# Fitting an antibody Fv to a polar site on an XRE family regulator

This site offers little hydrophobic surface to bury. It is mostly loop, with opposite charges side by side and exposed backbone between them, so a binder has to replace the hydrogen bonds these groups make with water. The target is a bacterial transcriptional regulator of the XRE family, and the binder is an antibody Fv. All structures and binding outcomes here are computer predictions, not measurements.

Target: MGLDMSSFGGAVASARKDKGMSQKELAAKIVKEDGQPITPQYLNDIEHDRRSPSSDHMIRQFIKVLEIKEEGVLYGLSGVLPEQDQKLVRRATPEKVDAAYVAFRKALKE

Starting design: VH: QVQLVQSGAEVKKPGASVKVSCKASGYTFQSFNIHWVRQAPGQGLEWMGYIMIRRGKTKYNEKFKGKATMTSDTSASTAYMELSSLRSDDTAVYYCAREQEGNTALAYWGQGTTVTVSS VL: DIVMTQSPSTLSASVGDRVTITCKASQSVEDDLAWYQQKPGKAPKLLISDTSKLQSGVPSRFSGSGSGTEFTLTISSLQPDDFATYFCQQSYSTTSTFGQGTKLEIK

Computed backbone of the complex, before any changes:
């Protein structure tokens, strides 16, 4: 079963189900920076698009635990830029960033 | 440090509207929902709903559908709640609040905005 | 909607007392239950999340327990700073609800 690309939450839910994991099992493996796991209800809200993933750190854990190979799709659906790309944006001129987004948009249309 | 700072107190006549603001700082504004909570004088807390900032998606308590409208301006890191067709029983303190990371509890609260509706 | 019923509505107690406030849900909310403290003129303060997880900076005399439909907040030795109104909240349902509140007063 392929990823549900309708939303970040749909992609997470489909990948979780493909691995035969309950929400409780997955939530226990996704930890905040303080080492505490997220709650099953928080994960349920993410999967149903009622809450956003909070950071690159959290998205990386979903990718790792669910073994998602299409990482760019997950970041795109989340609206969160990978940390390394955030660094590139901070160092670029505004004109270069705008051009990059135009190119990105064109690539996806083709 | 996470901070939510709300607009000041409002006195309105019945039939008017009011728009309360909630300016956020100290975190990535679009990564967390903003909830609105009402407290009428001498009464308990009532959950009004939330806005999911990143998507502009809202969930309203059915009691407040048609009364409250929740919006946001990401460039200003500010959430808004507008109350329409005000009546005297809309007199209350209105709070904005942000969720805690990784669970559903409301860890961060604005100072509250008193809205008084009187003729 | 899930109705949250707190008891008692008002509790009179003295400094040093052990107090218990109960919150009952009309259906299971599993462990998705929070406790808040509110003093007059102030915003609510989160004390406990996920039934029993004490928030940073909250004194250890506060504790929470329960599951499913019945929950308690306990203050093991009441201090002057603890006289306030306490609320429970469930966010298990997509429509979150608060209990009606328990006012803890000095005896």
């Amino acid at each position: 079963m392929g990823l549900d690309m309708s939303s970040f939450g749909g992609a997470v839910a489909s990948a979780r189900k493909d691995k035969g994991m309950s929400q409780k099992e997955l939530a226990a493996k996704i930890v905040k920076e303080d080492g505490q796991p997220i709650t099953p209800q928080y994960l349920n809200d993410i999967e149903h698009d009622r809450r956003s993933p909070s950071s690159d750190h959290m998205i990386r854990q979903f990718i790792k635990v669910l073994e998602i190979k299409e990482e760019g799709v997950l970041y795109g659906l989340s609206g969160v830029l990978p940390e390394q790309d955030q660094k590139l944006v901070r160092r670029a001129t505004p004109e270069k960033v705008d051009a990059a987004y135009v190119a990105f948009r064109k690539a996806l249309k083709e | 440090q996470v901070q939510l700072v709300q607009s000041g107190a409002e006195v309105k006549k019945p039939g008017a509207s009011v728009k309360v603001s909630c300016k956020a700082s100290g975190y990535t504004f679009q990564s967390f929902n903003i909830h609105w909570v009402r407290q009428a004088p001498g009464q308990g807390l009532e959950w009004m709903g939330y806005i999911m900032i990143r998507r502009g998606k809202t969930k309203y308590n059915e009691k407040f559908k048609g009364k409250a409208t929740m919006t946001s301006d990401t460039s200003a890191s500010t959430a808004y709640m507008e109350l329409s067709s005000l009546r005297s029983d809309d007199t209350a303190v209105y709070y904005c609040a942000r969720e805690q990371e990784g669970n559903t509890a409301l860890a961060y609260w604005g100072q509250g905005t008193t809205v008084t509706v009187s003729s | 909607d899930i109705v949250m019923t707190q008891s008692p509505s008002t509790l009179s107690a003295s400094v040093g007392d052990r107090v218990t406030i109960t919150c009952k849900a009309s259906q299971s909310v599993e462990d998705d239950l929070a406790w808040y403290q509110q003093k007059p003129g102030k915003a609510p303060k989160l004390l406990i999340s996920d039934t029993s997880k004490l928030q940073s900076g909250v004194p250890s005399r506060f504790s929470g327990s329960g599951s499913g439909t019945e929950f308690t907040l306990t203050i093991s030795s009441l201090q002057p700073d603890d006289f306030a109104t306490y609320f429970c909240q469930q966010s298990y349902s997509t429509t979150s609800t608060f209990g009606q509140g328990t006012k803890l007063e000095i005896k």

Numbering runs sequentially along each chain, without an antibody scheme, and binder residues are marked VH or VL. At the start, CDR-H1 and CDR-H2 lie along the target loop from D49 to S54, while CDR-H3 reaches target K32, T39, Q41, R51 and S54. VL touches target Q41 and R50. Each mutant is built on and compared with the working design, the best one so far.

## 1. VH K57N

Here is what VH K57N does: it lowers predicted affinity. The CDR-H2 lysine hydrogen bonds to the backbone of target D49, and asparagine may be too short to reach it. The mutant has no reliable pose in which to check this.

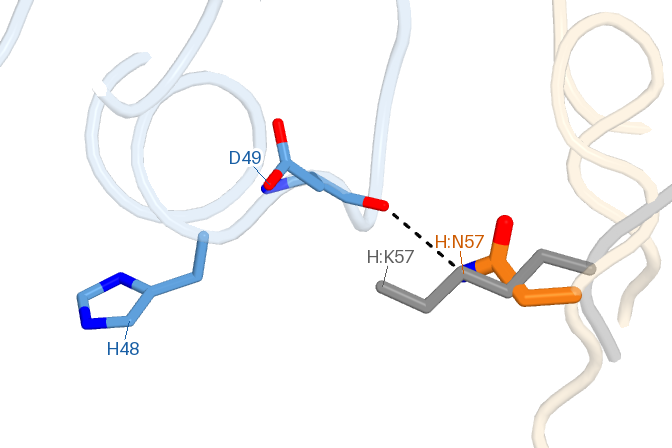
VH K57N beside target H48 and D49, with the old side chain gray, the new one orange and target residues blue. Only one of the repeated predictions is pictured each time, with dashes for its possible hydrogen bonds; the discussion ignores those that don't recur across predictions.

## 2. VH S31L

Following VH S31L, predicted binding is reduced. The CDR-H1 serine rests against target S54, and with leucine the complex cannot be placed confidently. Perhaps this polar spot has little room for a bulky hydrocarbon.

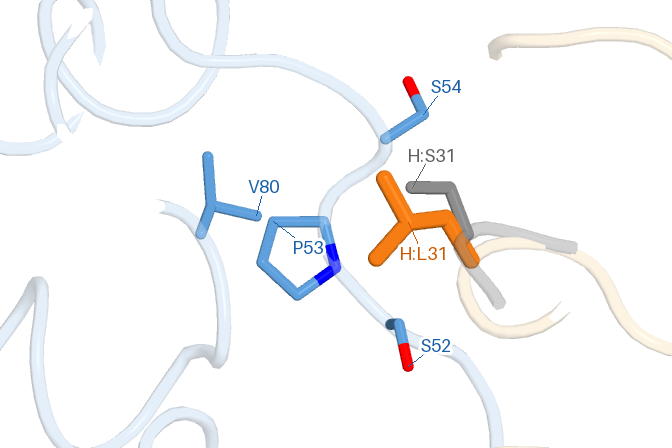
VH S31L with target S52, P53, S54 and V80.

## 3. VH M52I/VL D32N

With VH M52I/VL D32N, modelled binding improves over the working design, and both changes are carried forward. The CDR-H2 methionine lies across target D49, R51 and S52, whereas isoleucine settles against target R50. In CDR-L1, VL 32 loses its charge but stays against target Q41.

Nearby, VH R55 trades its salt bridge to target D49 for packing and a hydrogen bond to that residue's backbone. VH K57 lets go of the same backbone, and VH R54 stops packing against target G79. Since the changes come together, neither can take the credit alone.

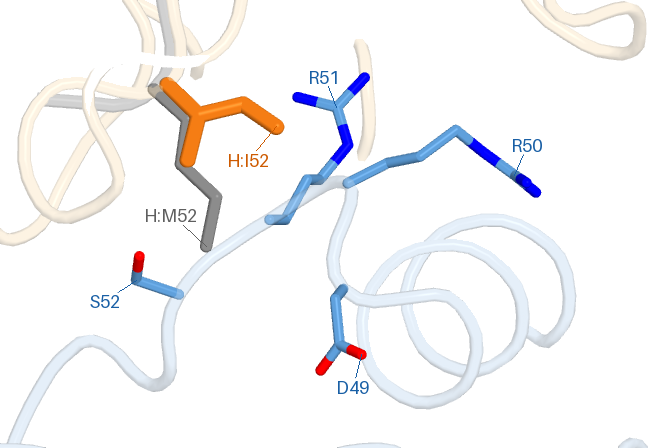
VH M52I with target D49, R50, R51 and S52.

## 4. VH Q100A

Predicted binding after VH Q100A is much stronger, and this becomes the working design. The CDR-H3 glutamine has no lasting target contact and alanine only grazes target Y42, so contacts do not explain the gain. A smaller side chain may let the loop sit more comfortably.

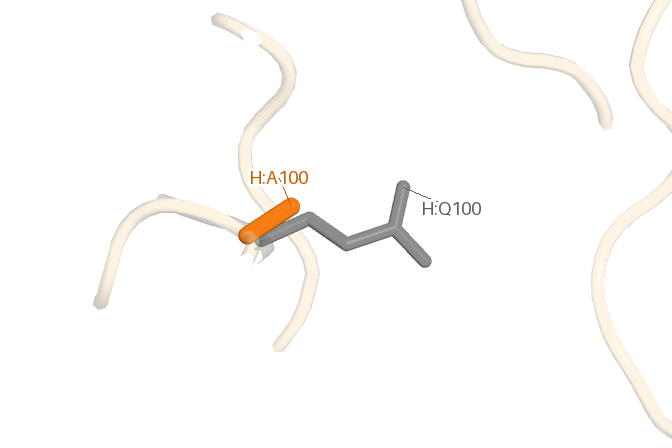
VH Q100A, with no target residue close enough to draw.

## 5. VH A100V

VH A100V sharply lowers predicted affinity. The faint contact with target Y42 disappears, although VH S31 gains a hydrogen bond to the backbone of target S54. With both glutamine and valine trailing alanine, I suspect that the shape of CDR-H3 depends on having little bulk here.

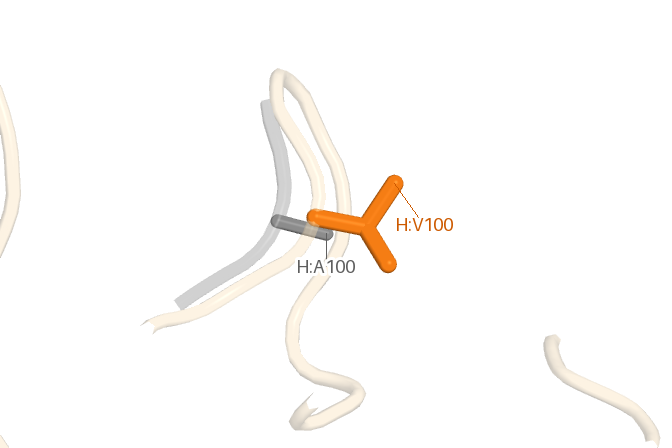
VH A100V, with no target residue within drawing range.

## 6. VH N33E/R55K

Following VH N33E/R55K, computed binding is greatly reduced. In the working design, VH N33 of CDR-H1 hydrogen bonds to the backbone of target R50, and VH R55 of CDR-H2 leans on target D49. The mutant gives no trustworthy pose, and this pair alone cannot tell us which change is responsible.

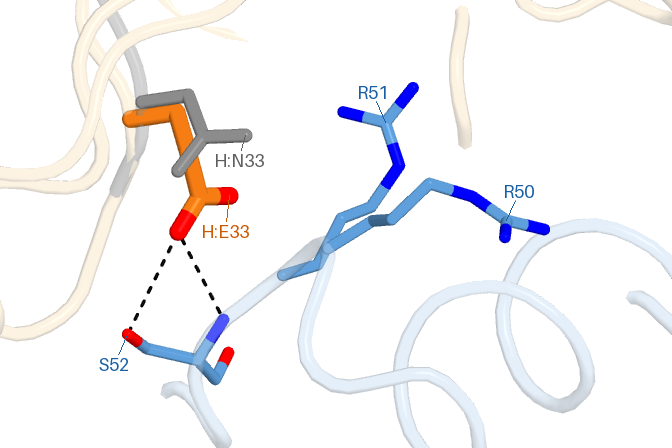
VH N33E with target R50, R51 and S52.

## 7. VH G102E

With VH G102E, predicted binding falls far below the working design. This CDR-H3 glycine makes a backbone-to-backbone hydrogen bond with target T39, and the mutant has no dependable pose. Such a close approach probably leaves no room for a side chain, or needs backbone angles that glycine adopts most easily.

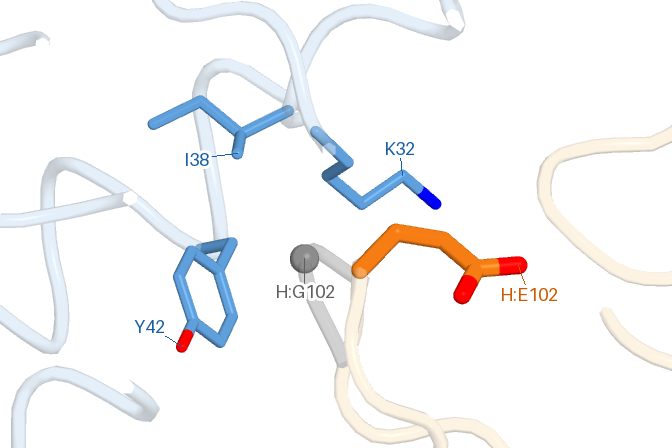
VH G102E laid onto the earlier design's pose, with target K32, I38 and Y42.

## 8. VH N103S

Modelled binding after VH N103S is weaker. Asparagine and serine at this CDR-H3 position both just brush target T39, Y42 and R51. Next door, however, VH T104 loses its packing against target Q41, so the cost may come indirectly through the loop's shape.

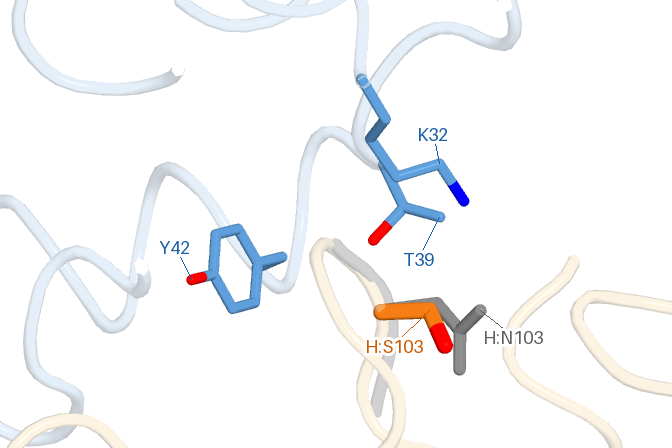
VH N103S with target K32, T39 and Y42.

## 9. VH N33E/VL N32A

Here is what VH N33E/VL N32A does: it lowers predicted affinity a great deal. VH 33 gives up the backbone of target R50, instead packing against target R51 and hydrogen bonding to the backbone and side chain of target S52. VL A32 still meets target Q41.

VH R54, E101 and N103 also gain packing against target G79, M58 and T39, respectively. A busier interface need not be a better one: the lost backbone bond or the cost of burying a carboxylate may outweigh these gains, and the alanine could contribute too.

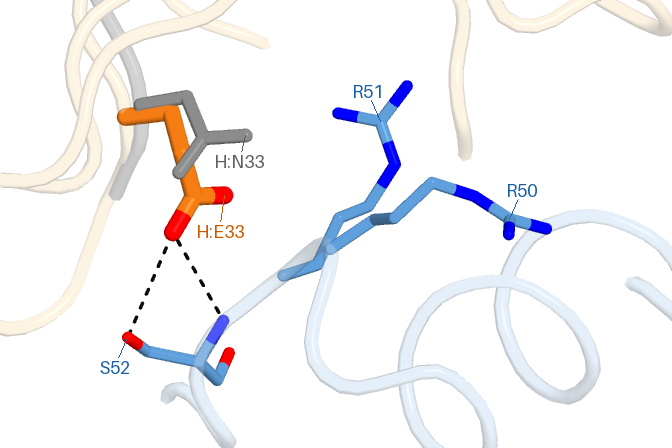
VH N33E beside target R50, R51 and S52.

## 10. VH R55K

Following VH R55K, predicted binding is essentially unaltered, and the working design keeps arginine. Lysine forms a salt bridge with target D49 where arginine packs against it, so either long, basic side chain seems to serve. This points to VH N33E as the likelier culprit in mutant 6.

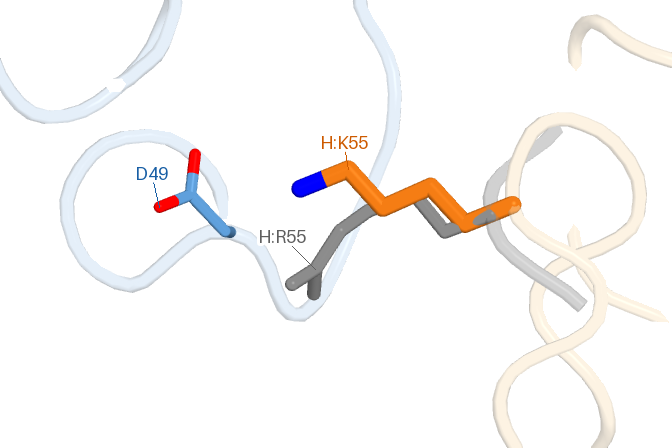
VH R55K beside target D49.

## 11. VL N32E

With VL N32E, computed binding deteriorates sharply. Both side chains lie against target Q41, so the contacts offer no explanation. Glutamate may pay to shed water without gaining a positive partner. That would fit the improvement when aspartate leaves this position in mutant 3, although that change has a companion.

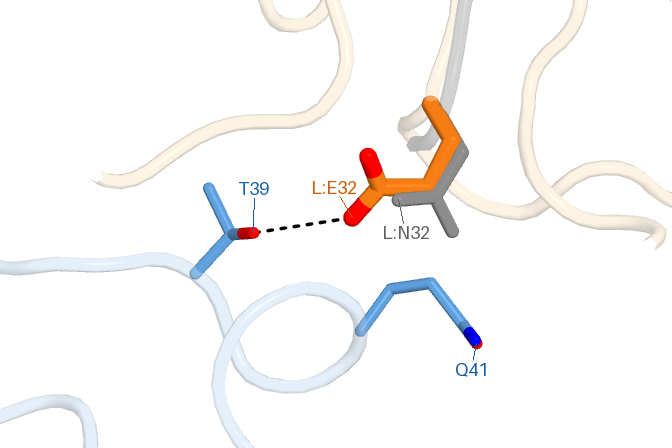
VL N32E with target T39 and Q41.

## 12. VL N32T

Predicted binding after VL N32T is about the same, and asparagine stays. Threonine preserves the packing against target Q41, suggesting that a small, neutral polar group is enough. VH S31 gains a hydrogen bond to the backbone of target S54, and VH R54 gains packing against target S52 and G79, with no clear net benefit.

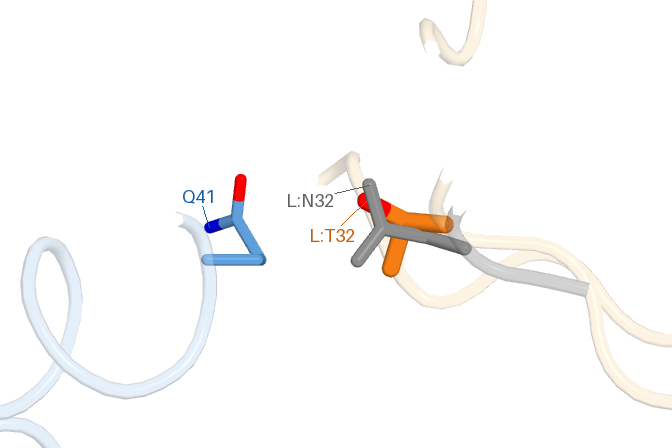
VL N32T beside target Q41.

## 13. VH G102D

VH G102D greatly lowers predicted affinity. As with glutamate, no reliable pose remains to show the backbone pairing with target T39. Shortening the side chain brings no rescue, which fits a need for glycine. Both replacements are acidic, though, so charge and bulk cannot be separated.

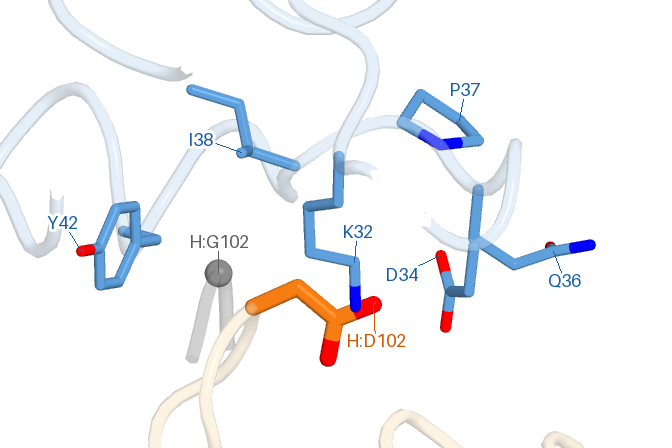
VH G102D laid onto the earlier design's pose, with target K32, D34, Q36, P37, I38 and Y42.

## 14. VH N33H

Following VH N33H, modelled binding is heavily reduced, and the pose becomes uncertain. Histidine can form hydrogen bonds, but its larger, rigid ring probably cannot reproduce the way asparagine meets the backbone of target R50.

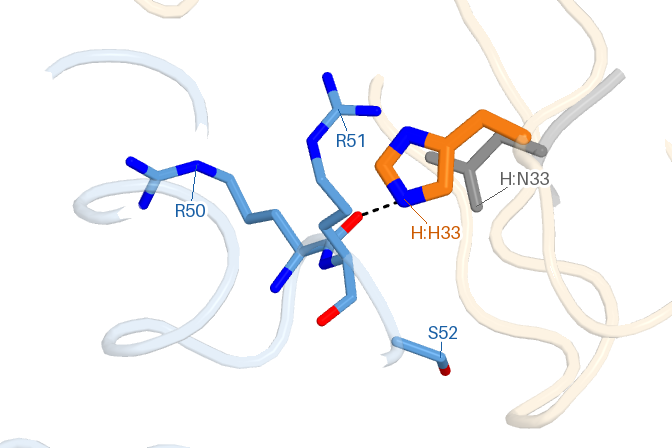
VH N33H with target R50, R51 and S52.

## 15. VH R55V

With VH R55V, predicted binding drops steeply relative to the working design. Valine loses target D49 and finds no stable partner, and new packing of VH R54 against target S78 does not compensate. Since lysine is tolerated, the position seems to need reach, positive charge or both.

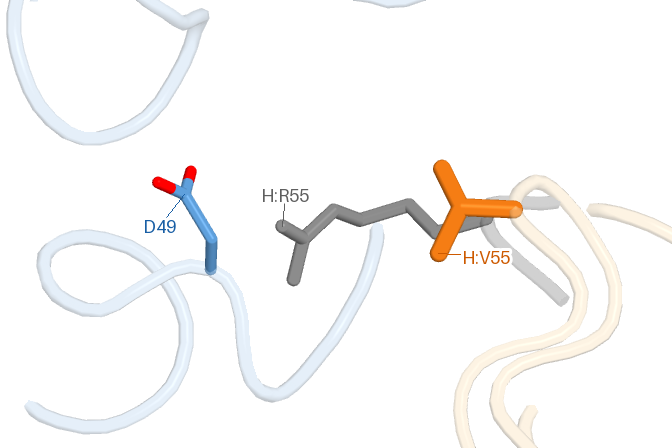
VH R55V beside target D49.

## 16. VH N33D

Computed binding after VH N33D is much weaker, with no convincing pose. Aspartate has nearly the shape of asparagine, but adds a charge and cannot donate a side-chain hydrogen bond. I infer that the neutral amide's bond to the backbone of target R50 matters more than any attraction to the nearby target arginines.

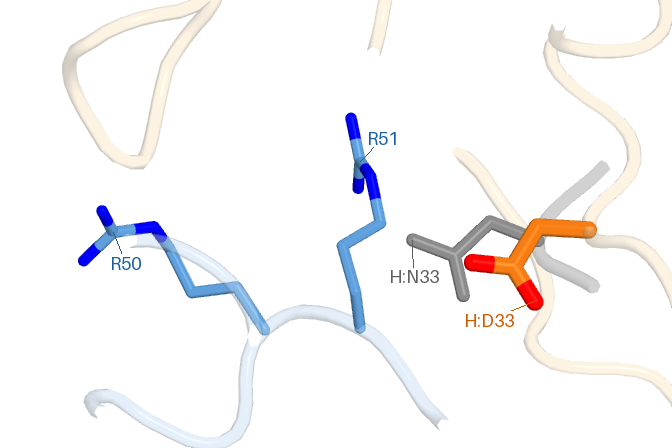
VH N33D with target R50 and R51.

## 17. VH S31F/F32E

Here is what VH S31F/F32E does: it cuts predicted affinity severely. Both original CDR-H1 residues sit against target S54, and the mutant cannot be placed with confidence. Bulk at VH 31 may hurt, as leucine suggests, but so may swapping the aromatic ring at VH 32 for a charge.

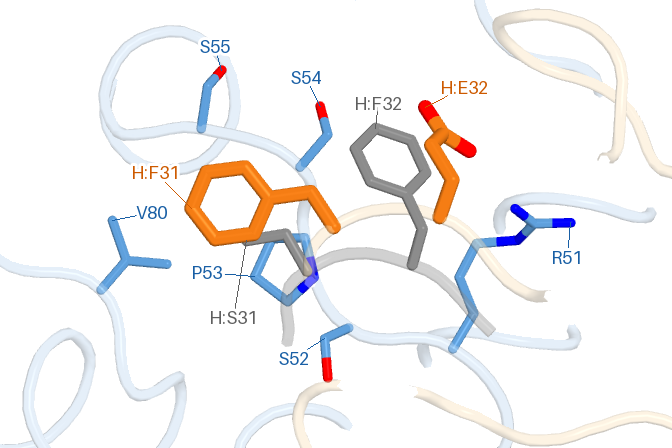
VH S31F/F32E with target R51 through S55 and V80.

## 18. VH E99Q

Following VH E99Q, predicted binding is enhanced, and the change is kept. This CDR-H3 residue still packs against target R51, but its salt bridge becomes a neutral amide's hydrogen bond. Target R51 also gains a hydrogen bond with the backbone of VH A100 and loses its packing with VH T104. Further out, VH R54 settles against target G79 and VH E101 against target M58.

A partly buried salt bridge does not always repay the cost of stripping water from its charges. Glutamine may be cheaper to bury while letting the arginine engage the loop's backbone.

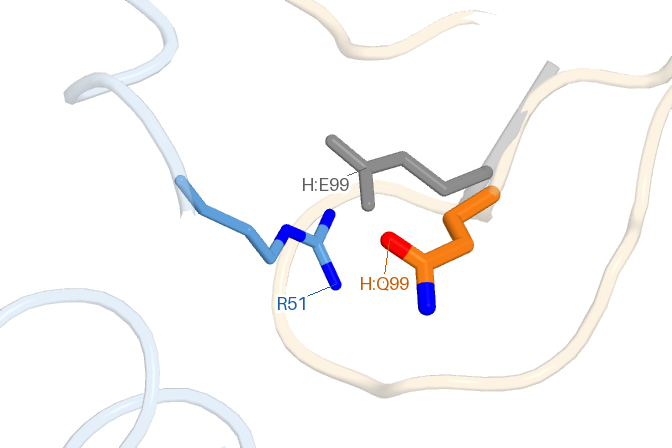
VH E99Q beside target R51.

## What this target wants from a binder

The best design of the series is mutant 18, carrying VH M52I/E99Q/Q100A and VL D32N. It is predicted to bind far better than the start, and its interface is modelled with confidence.

Final design: VH: QVQLVQSGAEVKKPGASVKVSCKASGYTFQSFNIHWVRQAPGQGLEWMGYIIIRRGKTKYNEKFKGKATMTSDTSASTAYMELSSLRSDDTAVYYCARQAEGNTALAYWGQGTTVTVSS VL: DIVMTQSPSTLSASVGDRVTITCKASQSVEDNLAWYQQKPGKAPKLLISDTSKLQSGVPSRFSGSGSGTEFTLTISSLQPDDFATYFCQQSYSTTSTFGQGTKLEIK

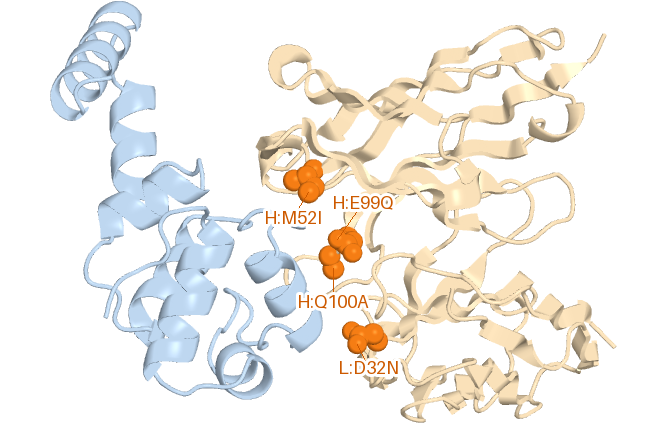
The whole final complex, with the target pale blue, the binder pale orange and side chains that differ from the start as orange spheres.

The predictions favor a binder that fits closely against this site and uses backbone hydrogen bonds. CDR-H3 carries much of the interface, with glutamine at VH 99 against target R51, a small alanine at VH 100, glycine at VH 102 paired with target T39, and asparagine in preference to serine at VH 103. VH E101 bridges target K32, S54 and M58, though no mutant tests it.

Along the target loop from D49 to S54, they favor a small serine at VH 31, asparagine at VH 33 and a long, basic side chain at VH 55. Lysine outranks asparagine at VH 57, at least in the starting design. Isoleucine at VH 52 is supported only together with VL D32N, and either asparagine or threonine suits VL 32 against target Q41.

The changes to avoid, on these predictions, are added bulk at VH 31 or 100, histidine at VH 33, a short hydrophobic residue at VH 55, and acids at VH 33, VH 102 or VL 32. Despite the target's paired arginines, neutral amides fare better than carboxylates at both VH 33 and VH 99.